# Substitutions in a minibinder against the human AMMECR1-like protein

The target was the AMMECR1 domain of human AMMECR1-like protein.

Target sequence: NTTKNLVVTAEMCCYCFDVLYCHLYGFPQPRLPRFTNDPYPLFVTWKTGRDKRLRGCIGTFSAMNLHSGLREYTLTSALKDSRFPPLTREELPKLFCSVSLLTNFEDASDYLDWEVGVHGIRIEFINEKGVKRTATYLPEVAKEQDWDQIQTIDSLLRKGGFKAPITSEFRKTIKLTRYRSEKVTISYAEYIASR

Starting binder: MSRWAYKNPETGNVVEIYKNGDNVQVELNGDLFLKENLSPESQKVIDEIVELAEAAEEAGEELSEEAKELMDELAELILDQGLEIVSHEEYRPR

In silico complex, binder last:
Amino acid sequence: NTTKNLVVTAEMCCYCFDVLYCHLYGFPQPRLPRFTNDPYPLFVTWKTGRDKRLRGCIGTFSAMNLHSGLREYTLTSALKDSRFPPLTREELPKLFCSVSLLTNFEDASDYLDWEVGVHGIRIEFINEKGVKRTATYLPEVAKEQDWDQIQTIDSLLRKGGFKAPITSEFRKTIKLTRYRSEKVTISYAEYIASR
Amino acid sequence: MSRWAYKNPETGNVVEIYKNGDNVQVELNGDLFLKENLSPESQKVIDEIVELAEAAEEAGEELSEEAKELMDELAELILDQGLEIVSHEEYRPR
């Protein structure tokens, strides 16, 4: 069963709910969770309501130890996402929590050594002024945009600020890293039922 | 909550600044950055942009050319920093 091989688990979402719950009710922060404390880049996402509207999502591409990272980004996503007011206690029952971990980072052998819909990519390149730049797309982006590999790379070069014409020769100079994303979502109702 | 945005037609860079109370964040070409995680230089430029943008709003005016120039400067400062600090769930490029 492929779900049994994932790093991300429902317990991680439950921990995020514990952290948020304790914060909103003014209780001491919860004790350390039992799951592994290995480092990963991570994102915590809150959605609300039956239509699962985005309510906050902040994370990092820097690997963080899971215990402190999930605690920090639980609250950051709920309280500091400037697109929304700070999340309130009254909103809790309508929430869904998603934990996303970025995993399986691999240096690609060339700029085409990745799969649309499977991998996220990070590129490193030297721009037209000789400055090193990087840019990253999450795995979902190319598929949602209906891009092939070349279209994705060219878009990512522009995102990273490359302003000169993009040639086949230039693409071969790009350093590409591919990675995967794992995600688990639970509702507040599921969280409460597990308590 | 306040939001200010500018797309430079020559570079294609899209800068959006969101402010909600003391919380300020910048979205550059779809990547989200919390102000406190950016360089001191970037933070100063953001503060200048916000000051100009708030003044323009109070006067019922559009973003000044000065604010737009600072948004261009901010985009270059963030790109030069080379860090992927924060991202949000919306994955589409702008």

Every structure and outcome here was computed by a predictive model, and none was measured.

## Tyrosine in place of Glu89

Binder loop residue Glu89 touched target Thr45 and Cys57 and formed salt bridges with Lys47 and Lys183. Predicted affinity improved after the substitution, making this variant the current lead.

Tyr89 kept only the Cys57 contact, while binder Leu83 gained target Ala135 and Thr136. Better packing along the loop may have outweighed the lost salt bridges.

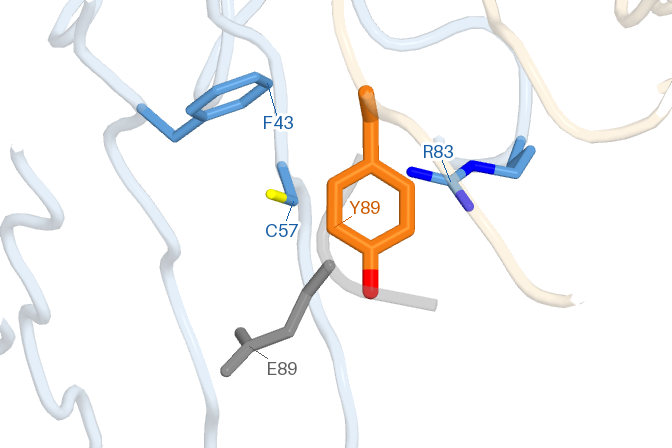
Tyrosine (orange) in place of Glu89 (gray), with target Phe43, Cys57 and Arg83 (blue). These views use one predicted model apiece and draw its polar contacts as dashes; the text follows the consensus of the predictions, so the two can differ.

## Tyrosine in place of Asn20, serine in place of His88

Binder strand residue Asn20 contacted target Ser82 and the Phe84 backbone; loop residue His88 grazed target Phe43 and Gly59. On this prediction, the pair would strengthen binding, and both were kept.

Tyr20 lay against target Ser82, Phe84, Pro85 and Pro86, a largely nonpolar patch that probably suited its ring. Ser88 made only marginal contact.

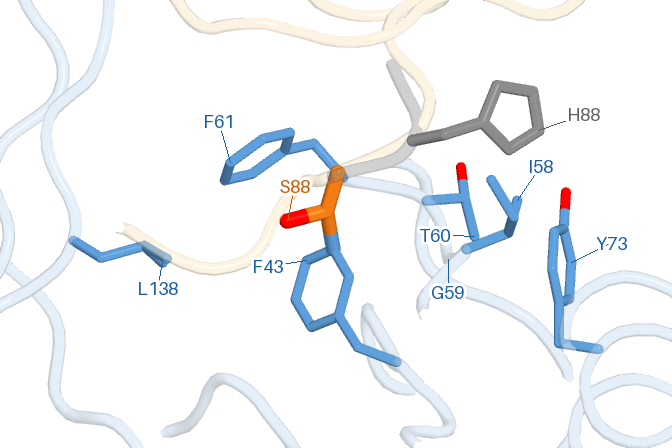
Serine in place of His88, with target Phe43, Ile58, Gly59 and Thr60.

## Aspartate in place of Glu76, histidine in place of Ser88

Binder helix residue Glu76 formed salt bridges with target Arg133 and Lys163; Ser88 skimmed target Cys57 through Thr60. Of the two designs, the current lead was the better predicted binder.

His88 engaged target Phe43, Gly59 and Phe61, but Asp76 lost both bridges, probably because its shorter side chain lacked the reach.

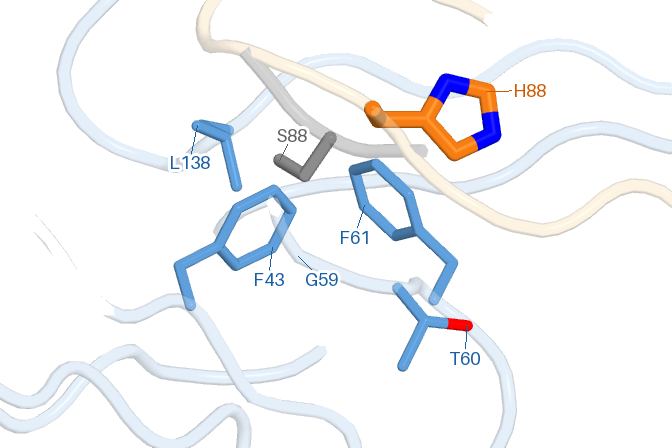
Histidine in place of Ser88, with target Phe43, Gly59 and Phe61.

## Leucine in place of Asn23, histidine in place of Ser88

Binder strand residue Asn23 hydrogen-bonded to the target's Leu79 backbone and touched Lys80; Ser88 made little contact. In short, the prediction was worse binding.

His88 met target Cys57 and Arg83 in a shifted pose. Leu23 retained Lys80, but its side chain could not hydrogen-bond, possibly removing an anchor.

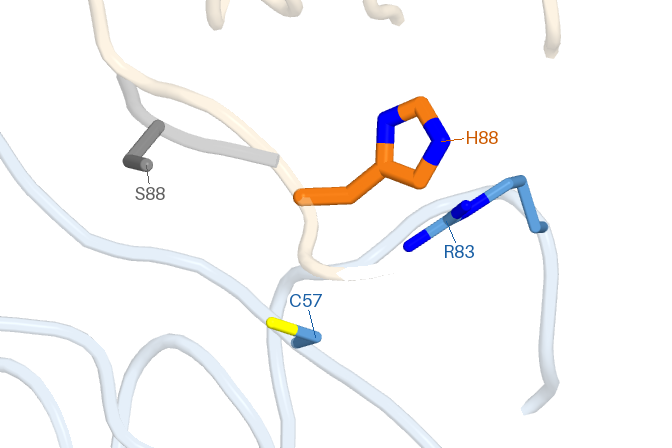
Histidine in place of Ser88, with target Cys57 and Arg83.

## Aspartate in place of Leu32

Binder strand residue Leu32 only brushed target Arg83. Modelled affinity fell after the substitution.

Asp32 formed a salt bridge with Arg83, but binder Tyr20 and Gln25 lost packing against target Ser82 and Asp81, respectively. The added charge may have disturbed the fit around this target loop.

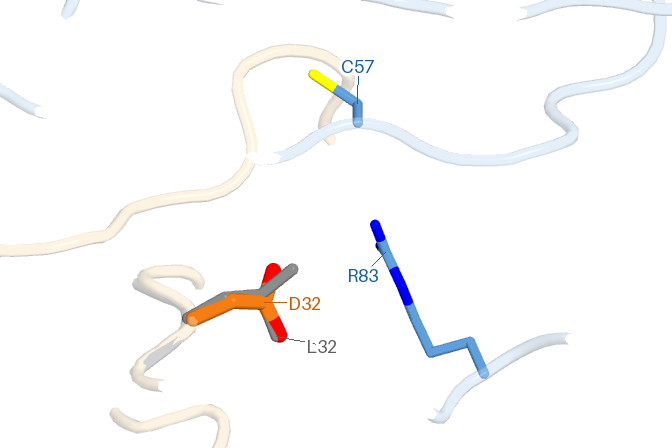
Aspartate in place of Leu32, with target Cys57 and Arg83.

## Histidine in place of Ser88

Binder Ser88, loosely placed beside target Cys57 through Thr60, was now changed alone. On this prediction, binding would be no different, so serine stayed.

His88 touched target Leu138 and hydrogen-bonded to Glu140, without evident benefit. Its neutrality pointed to Tyr20 as the source of the earlier gain, and to Asp76 and Leu23 for the losses.

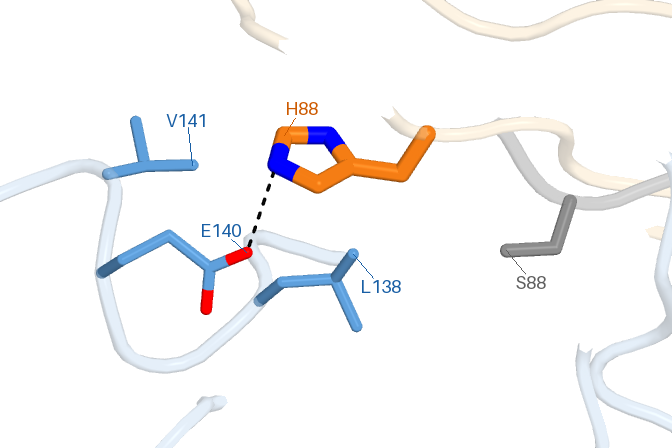
Histidine in place of Ser88, with target Leu138 and Glu140.

## Glutamate in place of Val14, phenylalanine in place of Ser88

Binder strand residue Val14 had no consistent target contact, and Ser88 had little. Between lead and variant, the prediction favored the current lead.

Glu14 found no partner. Phe88 reached target Phe105 and Thr177 as the binder moved, so its bulk may have displaced the interface, though glutamate could also have contributed.

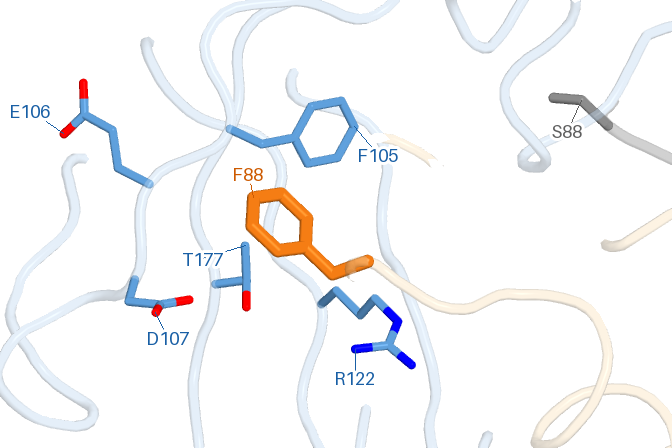
Phenylalanine in place of Ser88, with target Phe105 and Thr177.

## Histidine in place of Asn23, glutamate in place of Asp80

Binder Asn23 bonded to the target's Leu79 backbone, and helix residue Asp80 paired with target Arg133. The computed verdict was likely worse binding.

His23 touched target Lys80 and bonded through its backbone to Ser82, but lost Leu79; Glu80 scarcely met Arg133. Either larger side chain may have spoiled a precise polar fit.

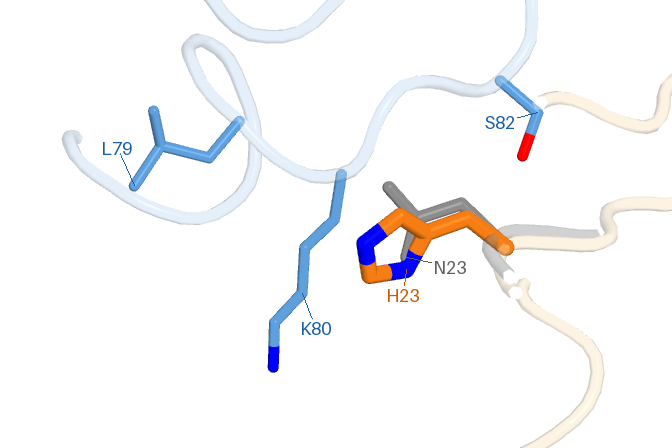
Histidine in place of Asn23, with target Leu79, Lys80 and Ser82.

## Asparagine in place of Tyr91

Tyr91, in the binder's tail, lightly touched target Glu140, Val141 and Gln145. Predicted affinity was essentially unchanged, and tyrosine stayed.

The pose moved and Asn91 grazed target Glu144, apparently exchanging one marginal contact for another.

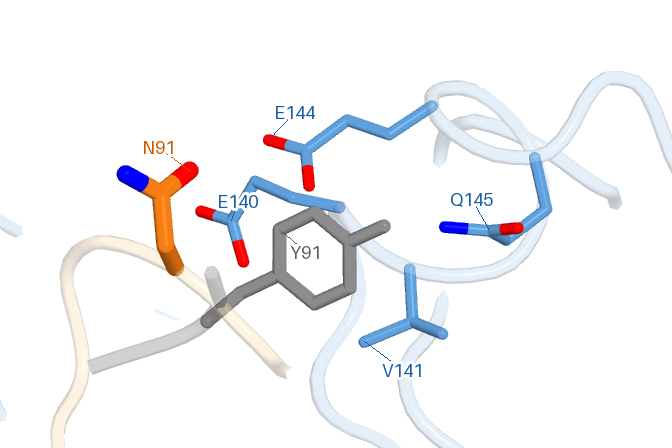
Asparagine in place of Tyr91, with target Glu140, Val141, Glu144 and Gln145.

## Threonine in place of Gln25, lysine in place of Asn37, leucine in place of Tyr89

Binder strand residue Gln25 hydrogen-bonded to target Asp81 and Ser82; binder loop residues Asn37 and, by now, Tyr89 lacked steady contacts. On this prediction, the trio would strengthen binding, and the variant became the current lead.

Thr25 kept bonds to Ser82, Lys37 formed a salt bridge with target Glu72, and Leu89 brushed target Phe43 and Leu138. The new charge pair plausibly helped, but no substitution was tested alone.

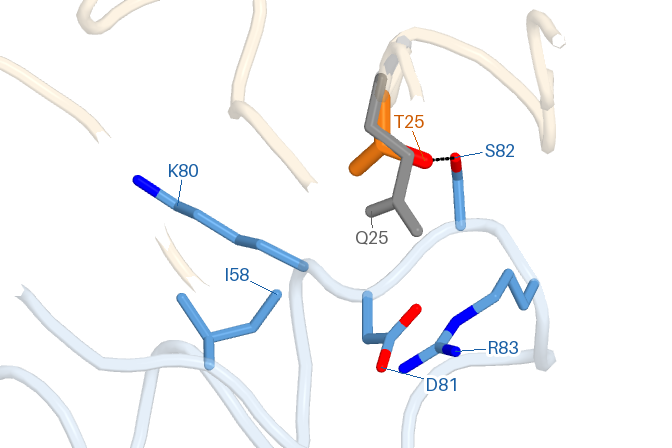
Threonine in place of Gln25, with target Asp81, Ser82 and Arg83.

## Serine in place of Tyr20, glutamate in place of Asn23, valine in place of Pro93

Binder Tyr20 covered target Ser82, Pro85 and Pro86, Asn23 bonded to target Leu79, and tail residue Pro93 touched target Gln145. Of the two designs, the current lead was predicted to bind slightly better.

Ser20 lost the prolines and Glu23 traded Leu79 for target Lys80. Val93 added target Tyr137 and Trp147, perhaps partly compensating.

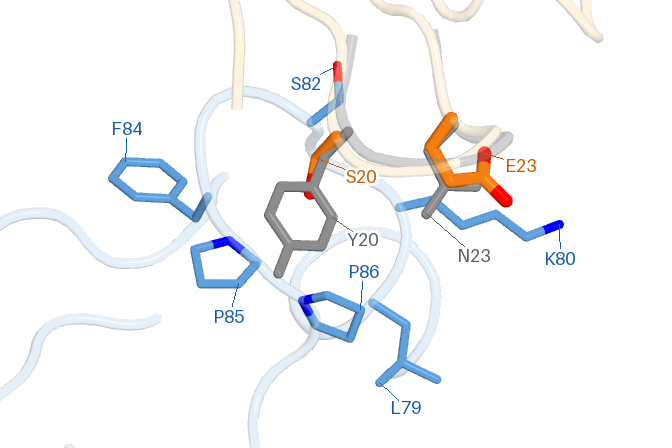
Serine in place of Tyr20 and glutamate in place of Asn23, with target Leu79, Lys80, Pro85 and Pro86.

## Tyrosine in place of Glu36

Binder loop residue Glu36 rested against target Lys80 in a salt bridge. In brief, slightly worse binding was expected.

Tyr36 preserved the packing but not the charge pair, and binder Asn23 lost its bond to target Leu79. Either loss could explain the dip.

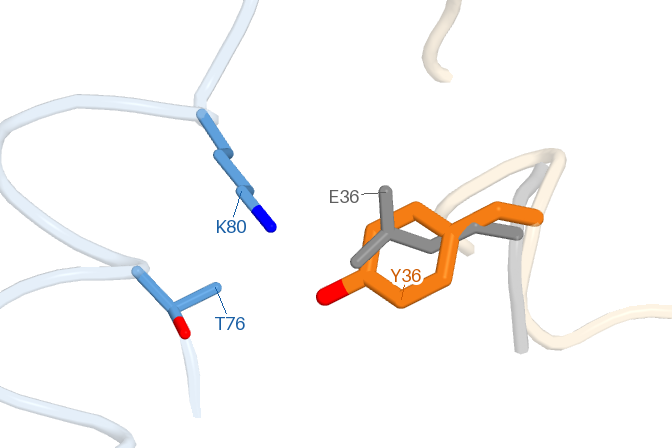
Tyrosine in place of Glu36, with target Thr76 and Lys80.

## Proline in place of Leu89, phenylalanine in place of Tyr91

Binder Leu89 grazed target Phe43 and Leu138, while Tyr91 now lay against target Tyr137 and Val141. Computed affinity stayed about the same, and neither substitution was kept.

Pro89 met target Cys57; Phe91 retained both partners and added target Lys159, suggesting that the tyrosine hydroxyl mattered little.

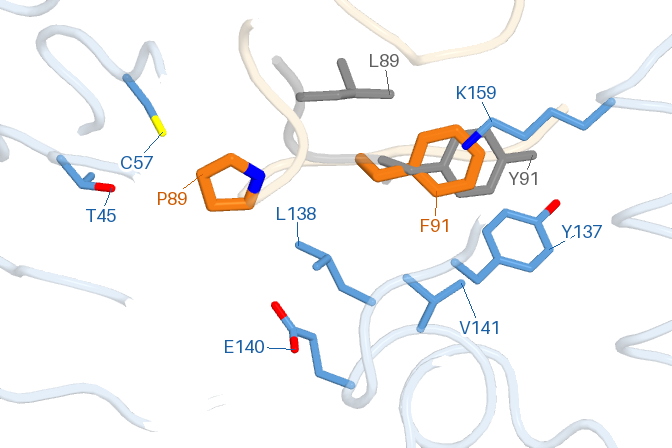
Proline in place of Leu89 and phenylalanine in place of Tyr91, with target Cys57, Tyr137 and Val141.

## Glutamine in place of Thr25, phenylalanine in place of Ser88

Binder Thr25 hydrogen-bonded to target Ser82, and Ser88 skimmed target Phe43 and Cys57. On this prediction, the pair would weaken binding.

Gln25 regained target Asp81 and Phe88 pressed against target Phe43, Cys57 and Leu138, but binder Glu90 and Tyr91 lost their packing. The ring may have dislodged the tail, although its effect was not isolated.

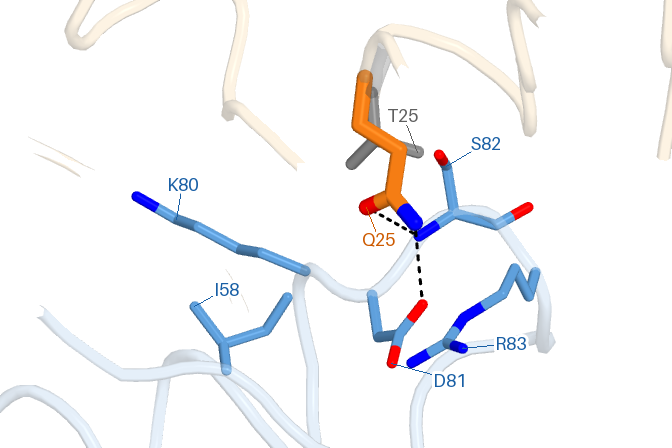
Glutamine in place of Thr25, with target Asp81 and Ser82.

## The resulting design

The best design, predicted to bind far better than the start, carried Tyr20, Thr25, Lys37, Ser88 and Leu89.

Final binder: MSRWAYKNPETGNVVEIYKYGDNVTVELNGDLFLKEKLSPESQKVIDEIVELAEAAEEAGEELSEEAKELMDELAELILDQGLEIVSSLEYRPR

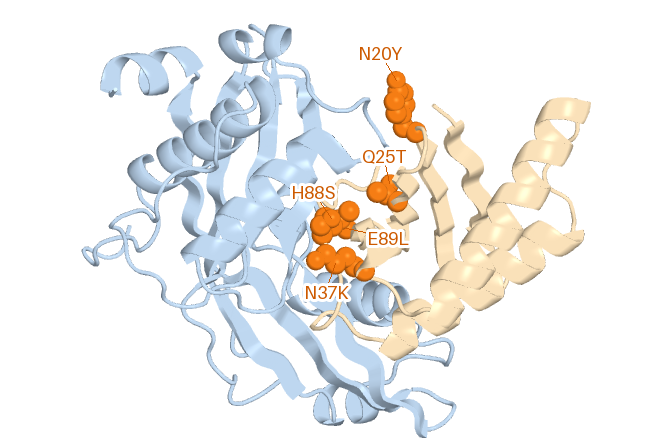
The final complex, with the target pale blue, the binder pale orange and the changed side chains as orange spheres.

## What this target wants from a binder

Around target Leu79 through Pro86, the predictions favored an aromatic ring at binder position 20, asparagine at 23 to hydrogen-bond with the target backbone, and a polar partner for Ser82 at 25. They also favored complementary charges: binder Glu36 with target Lys80, Glu76 and Asp80 with target Arg133, and probably Lys37 with target Glu72. Binder tail positions 89 and 91 were more tolerant, with uncharged residues preferred at 89.

The predictions disfavored aspartate at binder position 32, along with variants that replaced Asn23, changed the length of the acids at 76 or 80, or put phenylalanine at 88. A new contact often failed to help when established ones were lost.